Engineer: The target is a response regulator receiver domain protein from Prevotellaceae.

Target sequence: MKRNGGKLLFYTNTVDFRLVQIRDICVFLYDHEARVWTVIAAGCDRPLRLKRNVTKETLLKIDDSFVQVSQKHIININYLLEVRDNVCRFYPPFDKIDNVTVGRFFRRKLISRYNSL

Starting minibinder: QVLYYDPESGWSPSSDGGPGAFSAAAYAYYRQLQRRNNRSQRRYRRRLRARRARGEPLTEDERQSLEEDAEELQQ

The two are predicted to dock like this:
Amino acid sequence: MKRNGGKLLFYTNTVDFRLVQIRDICVFLYDHEARVWTVIAAGCDRPLRLKRNVTKETLLKIDDSFVQVSQKHIININYLLEVRDNVCRFYPPFDKIDNVTVGRFFRRKLISRYNSL
Amino acid sequence: QVLYYDPESGWSPSSDGGPGAFSAAAYAYYRQLQRRNNRSQRRYRRRLRARRARGEPLTEDERQSLEEDAEELQQ
Repeated sequence: MKRNGGKLLFYTNTVDFRLVQIRDICVFLYDHEARVWTVIAAGCDRPLRLKRNVTKETLLKIDDSFVQVSQKHIININYLLEVRDNVCRFYPPFDKIDNVTVGRFFRRKLISRYNSL
Repeated sequence: QVLYYDPESGWSPSSDGGPGAFSAAAYAYYRQLQRRNNRSQRRYRRRLRARRARGEPLTEDERQSLEEDAEELQQ
């Protein structure tokens, strides 16, 4: 089976879809009222809303770089520049993304992915 | 120096296999989304507190959501 170059297919309605490179994805945001994840990715003019049946478990299995940092945030750690005052700061092109906080119960898991000096 | 990540080739100083642009328009939509999600989170936590006050069991994810809220208020 051929690898699909690290692309994901996102339905934009019942029939239309958009392909997004995994490496272009910065963060998934969860809306607890709508019970839906939305993805923030380079090359997309707006956030992409996922189907309601997409779970955090499904997202975390897509790629090892996807890490949950709070109850409502899954980030691509390859864009993580620093965590300052519990807020994630990202490498360009996502350097203006803010308000992505690291929850108390997720901080240790995040840190453990790196060697500490 | 800014490094770009490609899952197949790793970090590099070049954007040849890196992400596309993240425009001002995309950022504006992100800001609107974050405001909506913050309101949604506040309403969700309020419902969880009401359930806990009634003695209803909460899942571990639900309990953690409330504990994160308490920690944020103390910071």

Analyst: Every structure and every effect on binding here is computed from a modelled interface, not measured.

Engineer: Is the binder variant with R31I, L33A and N38Y favourable or unfavourable for binding?

Analyst: Unfavourable, by prediction, so the starting design is the current lead. All three sit in the binder's first helix. L33 packs against target L29, T38 and P47, and the short alanine loses that fit. N38 hydrogen-bonds to target K72 and N99, whereas tyrosine finds no stable partner. Position 31 only grazes the target either way. Lost packing and lost hydrogen bonds are both plausible causes.

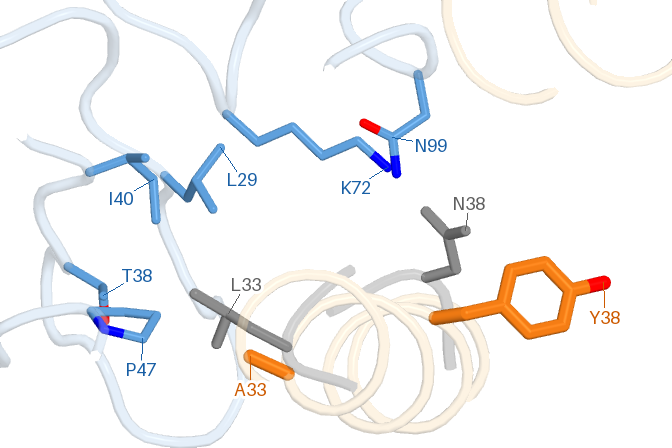
L33A and N38Y near target L29, T38, P47, K72 and N99, with old side chains gray, new ones orange and target residues blue. Only one of the repeated predictions is pictured each time, with dashes for its possible hydrogen bonds; the discussion ignores those that don't recur across predictions.

Engineer: Do Q64N, E71K and E72N strengthen the binder's hold?

Analyst: No, predicted binding stays roughly where it is, and the lead is unchanged. In the second helix, the shorter N64 still rests on target F105 but loses the hydrogen bond to target Q71. Reversing the charge at binder 71 removes a salt bridge to target R104, and binder 72 hardly makes contact anyway. Those polar links appear dispensable, though new packing between binder S65 and target Q71 may compensate.

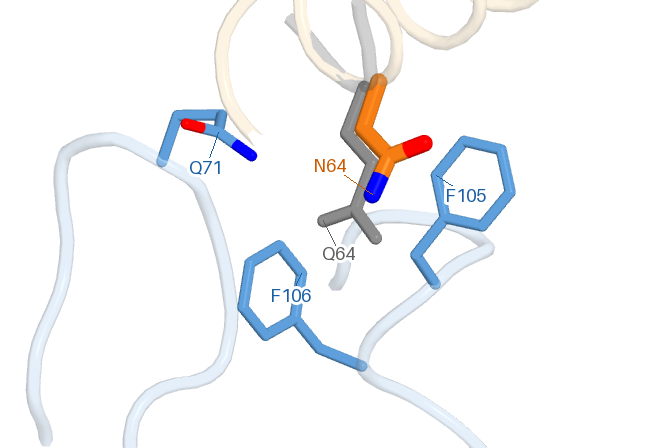
Q64N beside target Q71, F105 and F106.

Engineer: True or false: F22I, R36L and D61I together would boost affinity.

Analyst: False; predicted affinity drops sharply, and they are discarded. Binder F22, in the loop before the first helix, sits against the hydrophobic target residues I40, P93, F94 and I97. Binder R36 and D61 form salt bridges with target D31 and K56, which uncharged side chains cannot do. The variant has no reliable bound arrangement, so the damage can't be traced to one substitution.

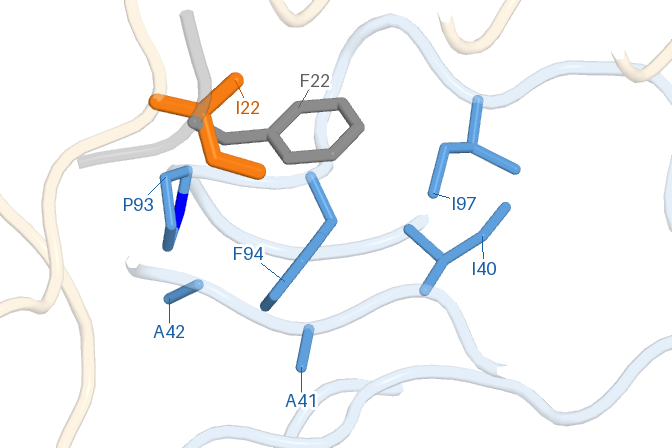
F22I among target I40, P93, F94 and I97.

Engineer: Would F22E alone count as an affinity-maturing change?

Analyst: No, it severely erodes predicted affinity and is dropped. Again the binder has no convincing placement, and here a single substitution is responsible. Glutamate probably pays heavily to bring its charge into the greasy patch that the phenyl ring covers. Isoleucine is hydrophobic, so the previous variant hints that size and shape matter too, but its other substitutions leave that uncertain.

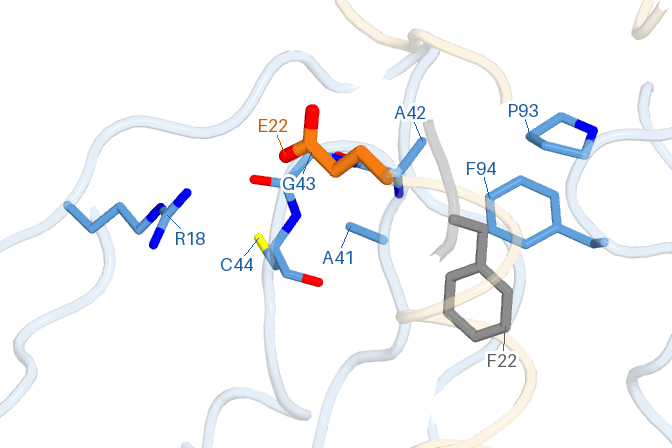
F22E laid onto the earlier design's pose, near target A41, A42, P93 and F94.

Engineer: Does the A21L variant gain or lose affinity compared with the current lead?

Analyst: Neither; computed affinity is conserved, and A21 stays. This binder loop residue hydrogen-bonds to target G43 backbone to backbone. Leucine keeps that bond and adds no contact, which suggests the main chain does the work.

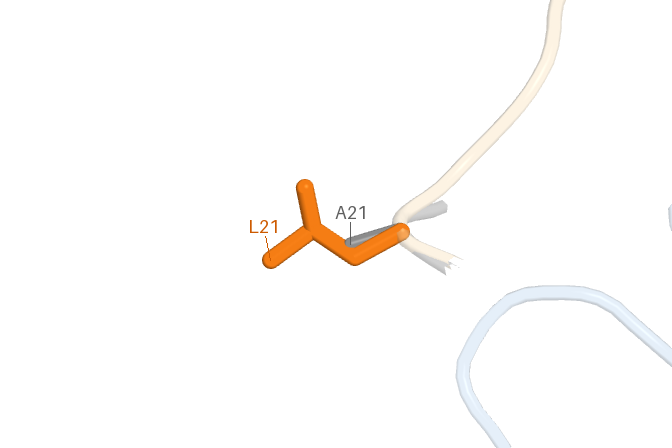
A21L, with no target residue close enough to be drawn.

Engineer: Are D6E, Q41G and E68H favourable or unfavourable as a set?

Analyst: Strongly unfavourable in the prediction, so none is kept. Binder D6 has no lasting contact. Q41, in the first helix, hydrogen-bonds to target H32 and leans on K72; glycine removes that side chain and tends to destabilise helices. E68, in the second helix, lies against target G103, F105 and F106, where a histidine ring may fit poorly. Without a dependable model of the complex, these remain possibilities.

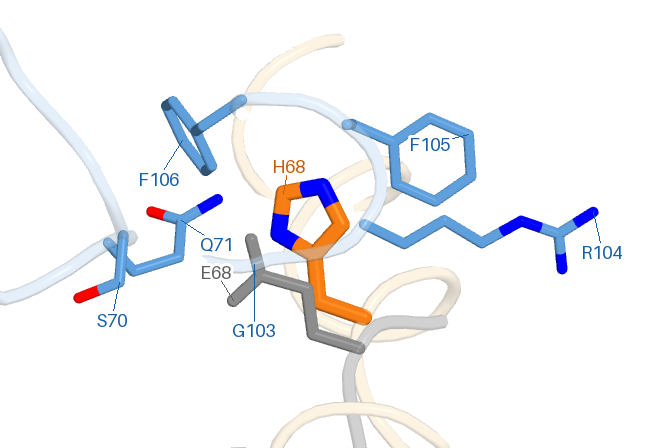
E68H near target G103, R104, F105 and F106.

Engineer: Do P19I, G20W and S40H tighten binding?

Analyst: No, predicted binding gets much weaker, and the lead stands. In the binder's loop, P19 touches target D24 while G20 skims D24, A42, G43 and P93. In the first helix, S40 hydrogen-bonds to target D31 and the backbone of H32 and E33. Bulky rings replacing small residues so near the target could crowd it, but no trustworthy pose emerges to confirm that.

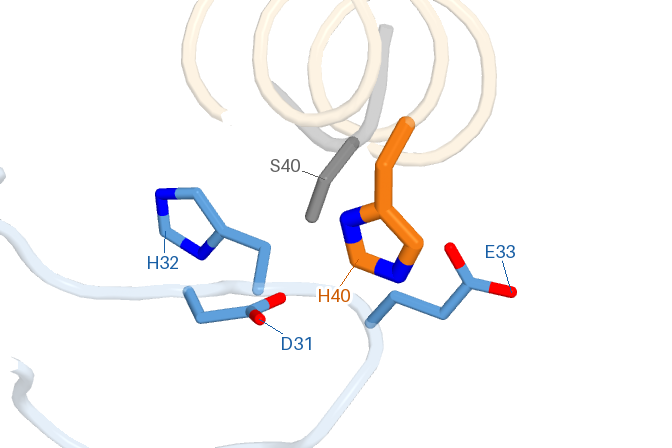
S40H beside target D31, H32 and E33.

Engineer: True or false: N37Q would raise affinity.

Analyst: False; modelled affinity stays level, so it isn't adopted. Binder N37, in the first helix, touches target D31 and hydrogen-bonds to the backbone of target Y30. The longer glutamine keeps that bond, adds bonds to target H73 and the K72 backbone, and packs against target L29, Y30 and K72. The richer contacts bring no clear benefit, perhaps because polar groups must give up water to make them.

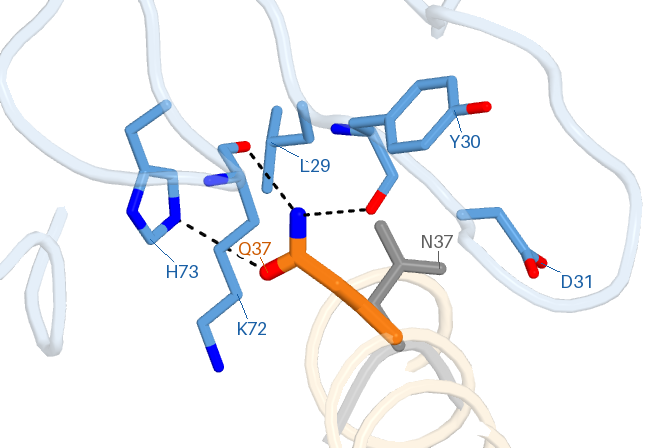
N37Q among target L29, Y30, D31, K72 and H73.

Engineer: Would E8D mature affinity?

Analyst: No, predicted affinity stays flat, and E8 remains. Neither acid engages the target from this binder loop position, so shortening the side chain has little to affect.

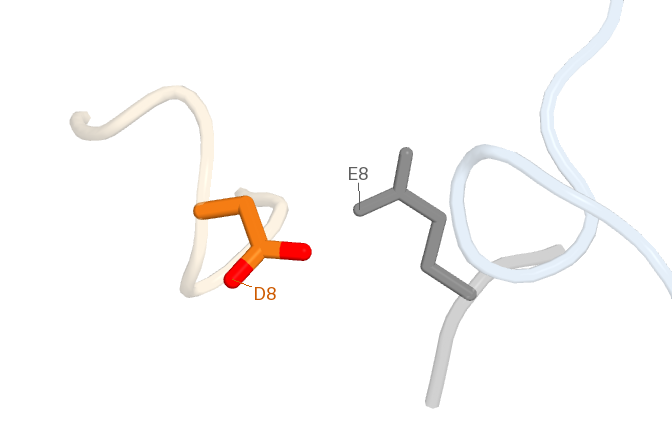
E8D with the old binder laid onto the new pose and no target residue near enough to draw.

Engineer: Does Y29N gain or lose affinity against the current lead?

Analyst: It gains predicted affinity and becomes the current lead. In the binder's first helix, Y29 lies on target R46 and P47. Asparagine keeps the P47 contact and hydrogen-bonds to the backbone of target D45. Nearby, binder S23 gains a hydrogen bond to D45, and binder F22 reaches target A41. A compact amide seems to let the binder settle better against this target loop than the large ring does.

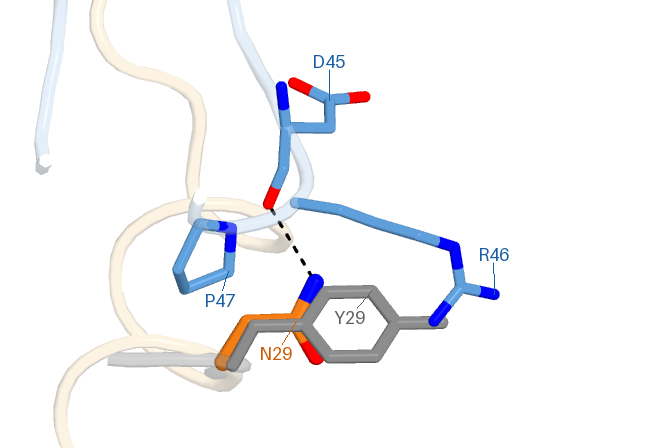
Y29N beside target D45, R46 and P47.

Engineer: Is adding G18Y, A21L and R31E favourable or unfavourable?

Analyst: Neither; the prediction looks neutral, and they aren't carried forward. Binder Y18 gives up glycine's faint contact with target R23 and D24, while L21 again keeps the backbone bond to target G43. Binder E31 puts a negative charge near target D98, and binder P19 slips off target Y79 and P93. The contacts don't explain why that costs so little.

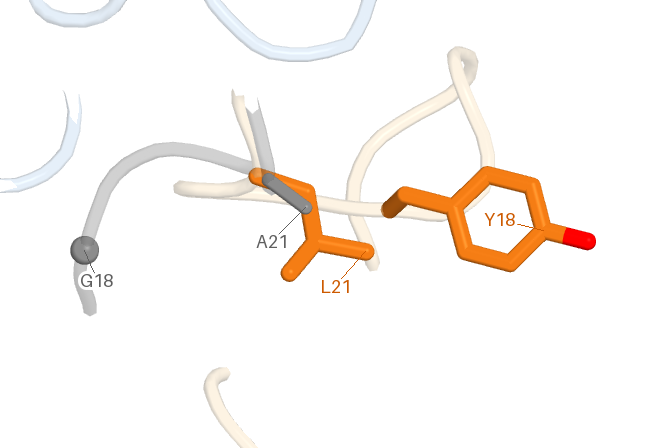
G18Y and A21L, with no target residue close enough to be drawn.

Engineer: Do D6M, L33W and Q34N strengthen the hold?

Analyst: No, computed binding is about the same, so the Y29N lead stays. Binder position 6 remains out of contact. W33 packs on the same target L29, T38 and P47 as leucine, while N34 merely touches target N99, losing glutamine's hydrogen bonds to H73 and the N99 backbone. The binder shifts its pose, so there seems to be room for a larger hydrophobic group at 33, with some rearrangement.

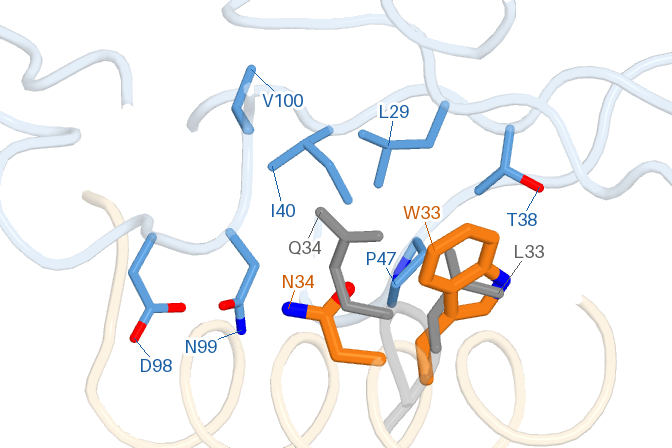
L33W and Q34N near target L29, T38, P47 and N99.

Engineer: True or false: P19S, N29Q and Q74A would boost affinity.

Analyst: False; predicted affinity goes down, and they are set aside. Binder S19 trades proline's packing on target D24, Y79 and P93 for a backbone hydrogen bond to D24. Binder Q29 lies on target R46 and P47, as tyrosine does, without the bond to the D45 backbone. Binder S23 loses its bond to D45 too, and position 74 makes no contact. Undoing the asparagine's arrangement is a likely cause, though P19S could contribute.

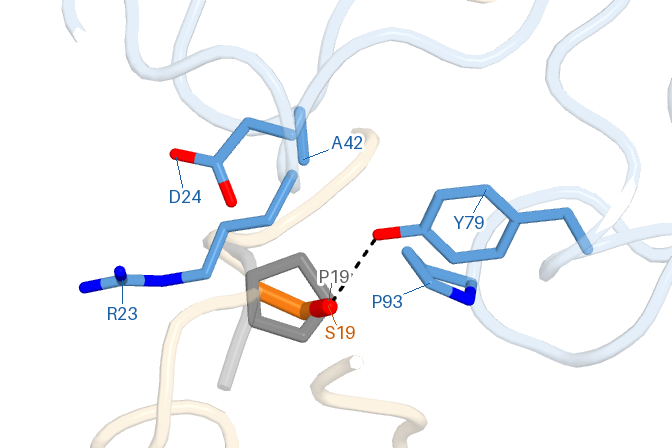
P19S near target R23, D24, Y79 and P93.

Engineer: Would P19A by itself be affinity-maturing?

Analyst: No, modelled affinity stays flat, and the lead keeps P19. Alanine loses the proline's target contacts, and binder F22 leaves target A41, at no evident cost. That packing therefore looks optional, which points further toward N29Q in the previous variant, although serine need not behave like alanine.

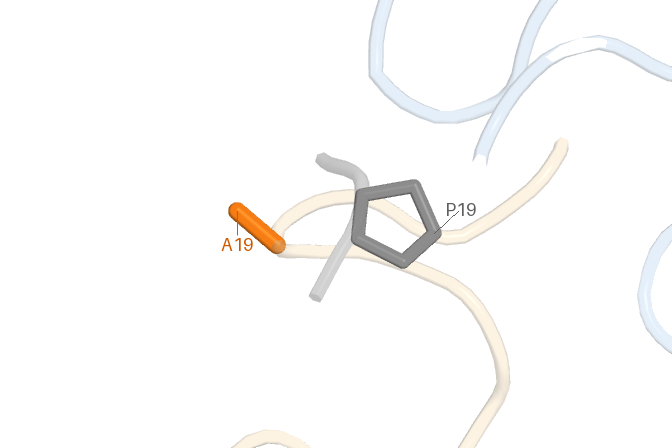
P19A with the old binder laid onto the new pose and no target residue near enough to draw.

Engineer: Does a variant with Y30E, D61F and E68A gain or lose affinity?

Analyst: It loses a great deal of predicted affinity and is rejected, with no credible binding mode. Binder Y30, in the first helix, packs on target L29, I40, I97 and D98 and hydrogen-bonds to the D98 backbone. Glutamate would bring charge onto that largely hydrophobic surface. However, D61F also removes the salt bridge to target K56, and E68A shortens a side chain resting on target G103 and F105, so the blame can't be assigned.

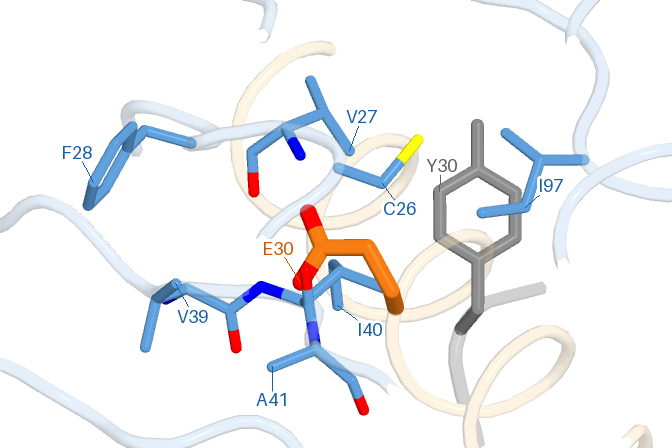
Y30E laid onto the earlier design's pose, near target F28, I40 and I97.

Engineer: Is R43S favourable or unfavourable?

Analyst: Neither; it is predicted to be neutral, and R43 stays. This arginine in the binder's first helix forms a salt bridge with target E33, which serine only brushes. The backbone of binder Y44 picks up a hydrogen bond to E33, so the bridge may be replaceable or simply worth little.

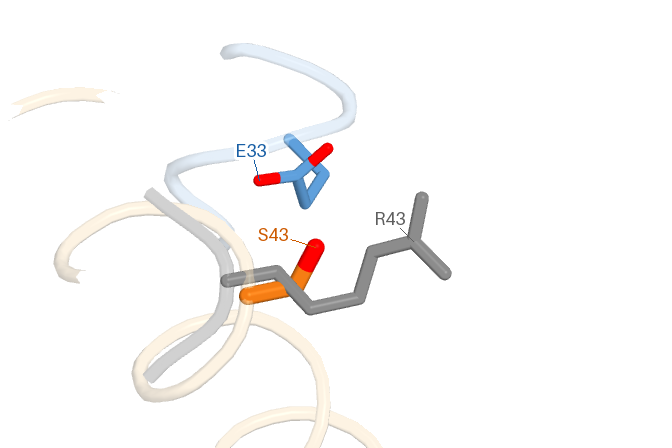
R43S beside target E33.

Engineer: Do S12P, Y27L and N37V strengthen the binder's hold?

Analyst: Yes, they strengthen predicted binding, and all three join Y29N in the current lead. Binder P12 makes no target contact, though it may stiffen its loop. In the first helix, L27 keeps tyrosine's packing on target K96 but drops its hydrogen bonds to the K96 backbone and D98, and binder R31 now forms a salt bridge with D98. V37 packs on target L29, Y30, D31 and K72, where asparagine in the previous lead touches just D31. Glutamine reaches much the same surface without benefit, so nonpolar packing may suit it better, but no substitution here is isolated.

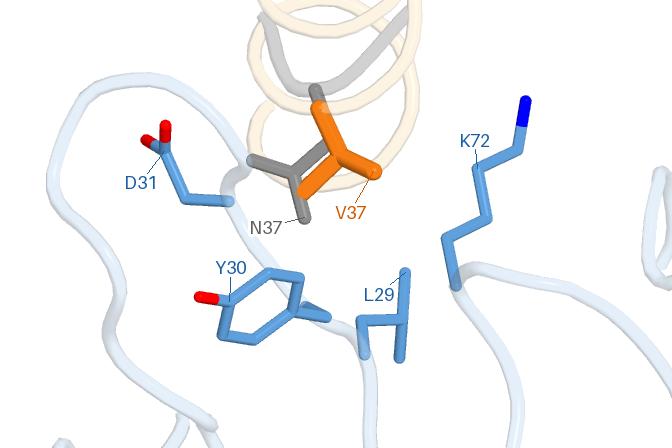
N37V among target L29, Y30, D31 and K72.

Engineer: Which design comes out best overall?

Analyst: The one carrying S12P, Y27L, Y29N and N37V. Its interface is confidently modelled, and its predicted binding is far better than the starting design's.

Final sequence: QVLYYDPESGWPPSSDGGPGAFSAAALANYRQLQRRVNRSQRRYRRRLRARRARGEPLTEDERQSLEEDAEELQQ

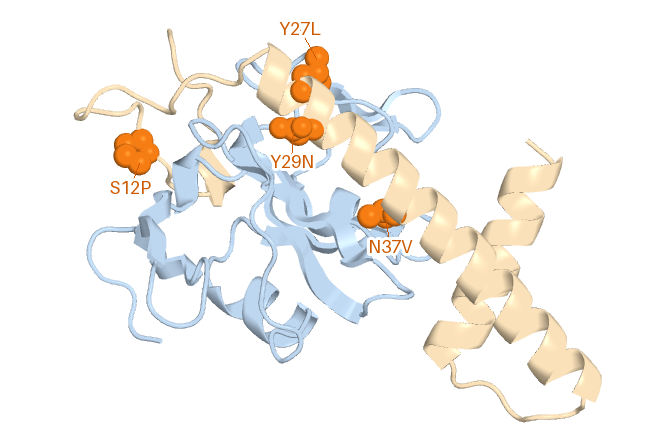
The whole final complex, with the target pale blue, the binder pale orange and side chains that differ from the start as orange spheres.

Engineer: What does this target want from a binder?

Analyst: The predictions favour a hydrophobic centre: phenylalanine at binder 22 against target I40, P93, F94 and I97, tyrosine at binder 30 beside it, and leucine or a larger nonpolar residue at 33 against target L29, T38 and P47. Of those, only position 22 is changed on its own. At binder 29 they favour a short amide that bonds to the target D45 backbone, and they favour leucine at 27 and valine at 37 as a set with P12.

Binder N38, S40, Q41, D61 and E68 are worth preserving, though that evidence comes from combined substitutions. Binder positions 8, 21 and 43 look tolerant, and extra polar contacts don't reliably help. The predictions argue most clearly against charge at 22 and, less certainly, against charge at 30, a small residue at 33, a longer side chain at 29, and bulk at 20 or 40.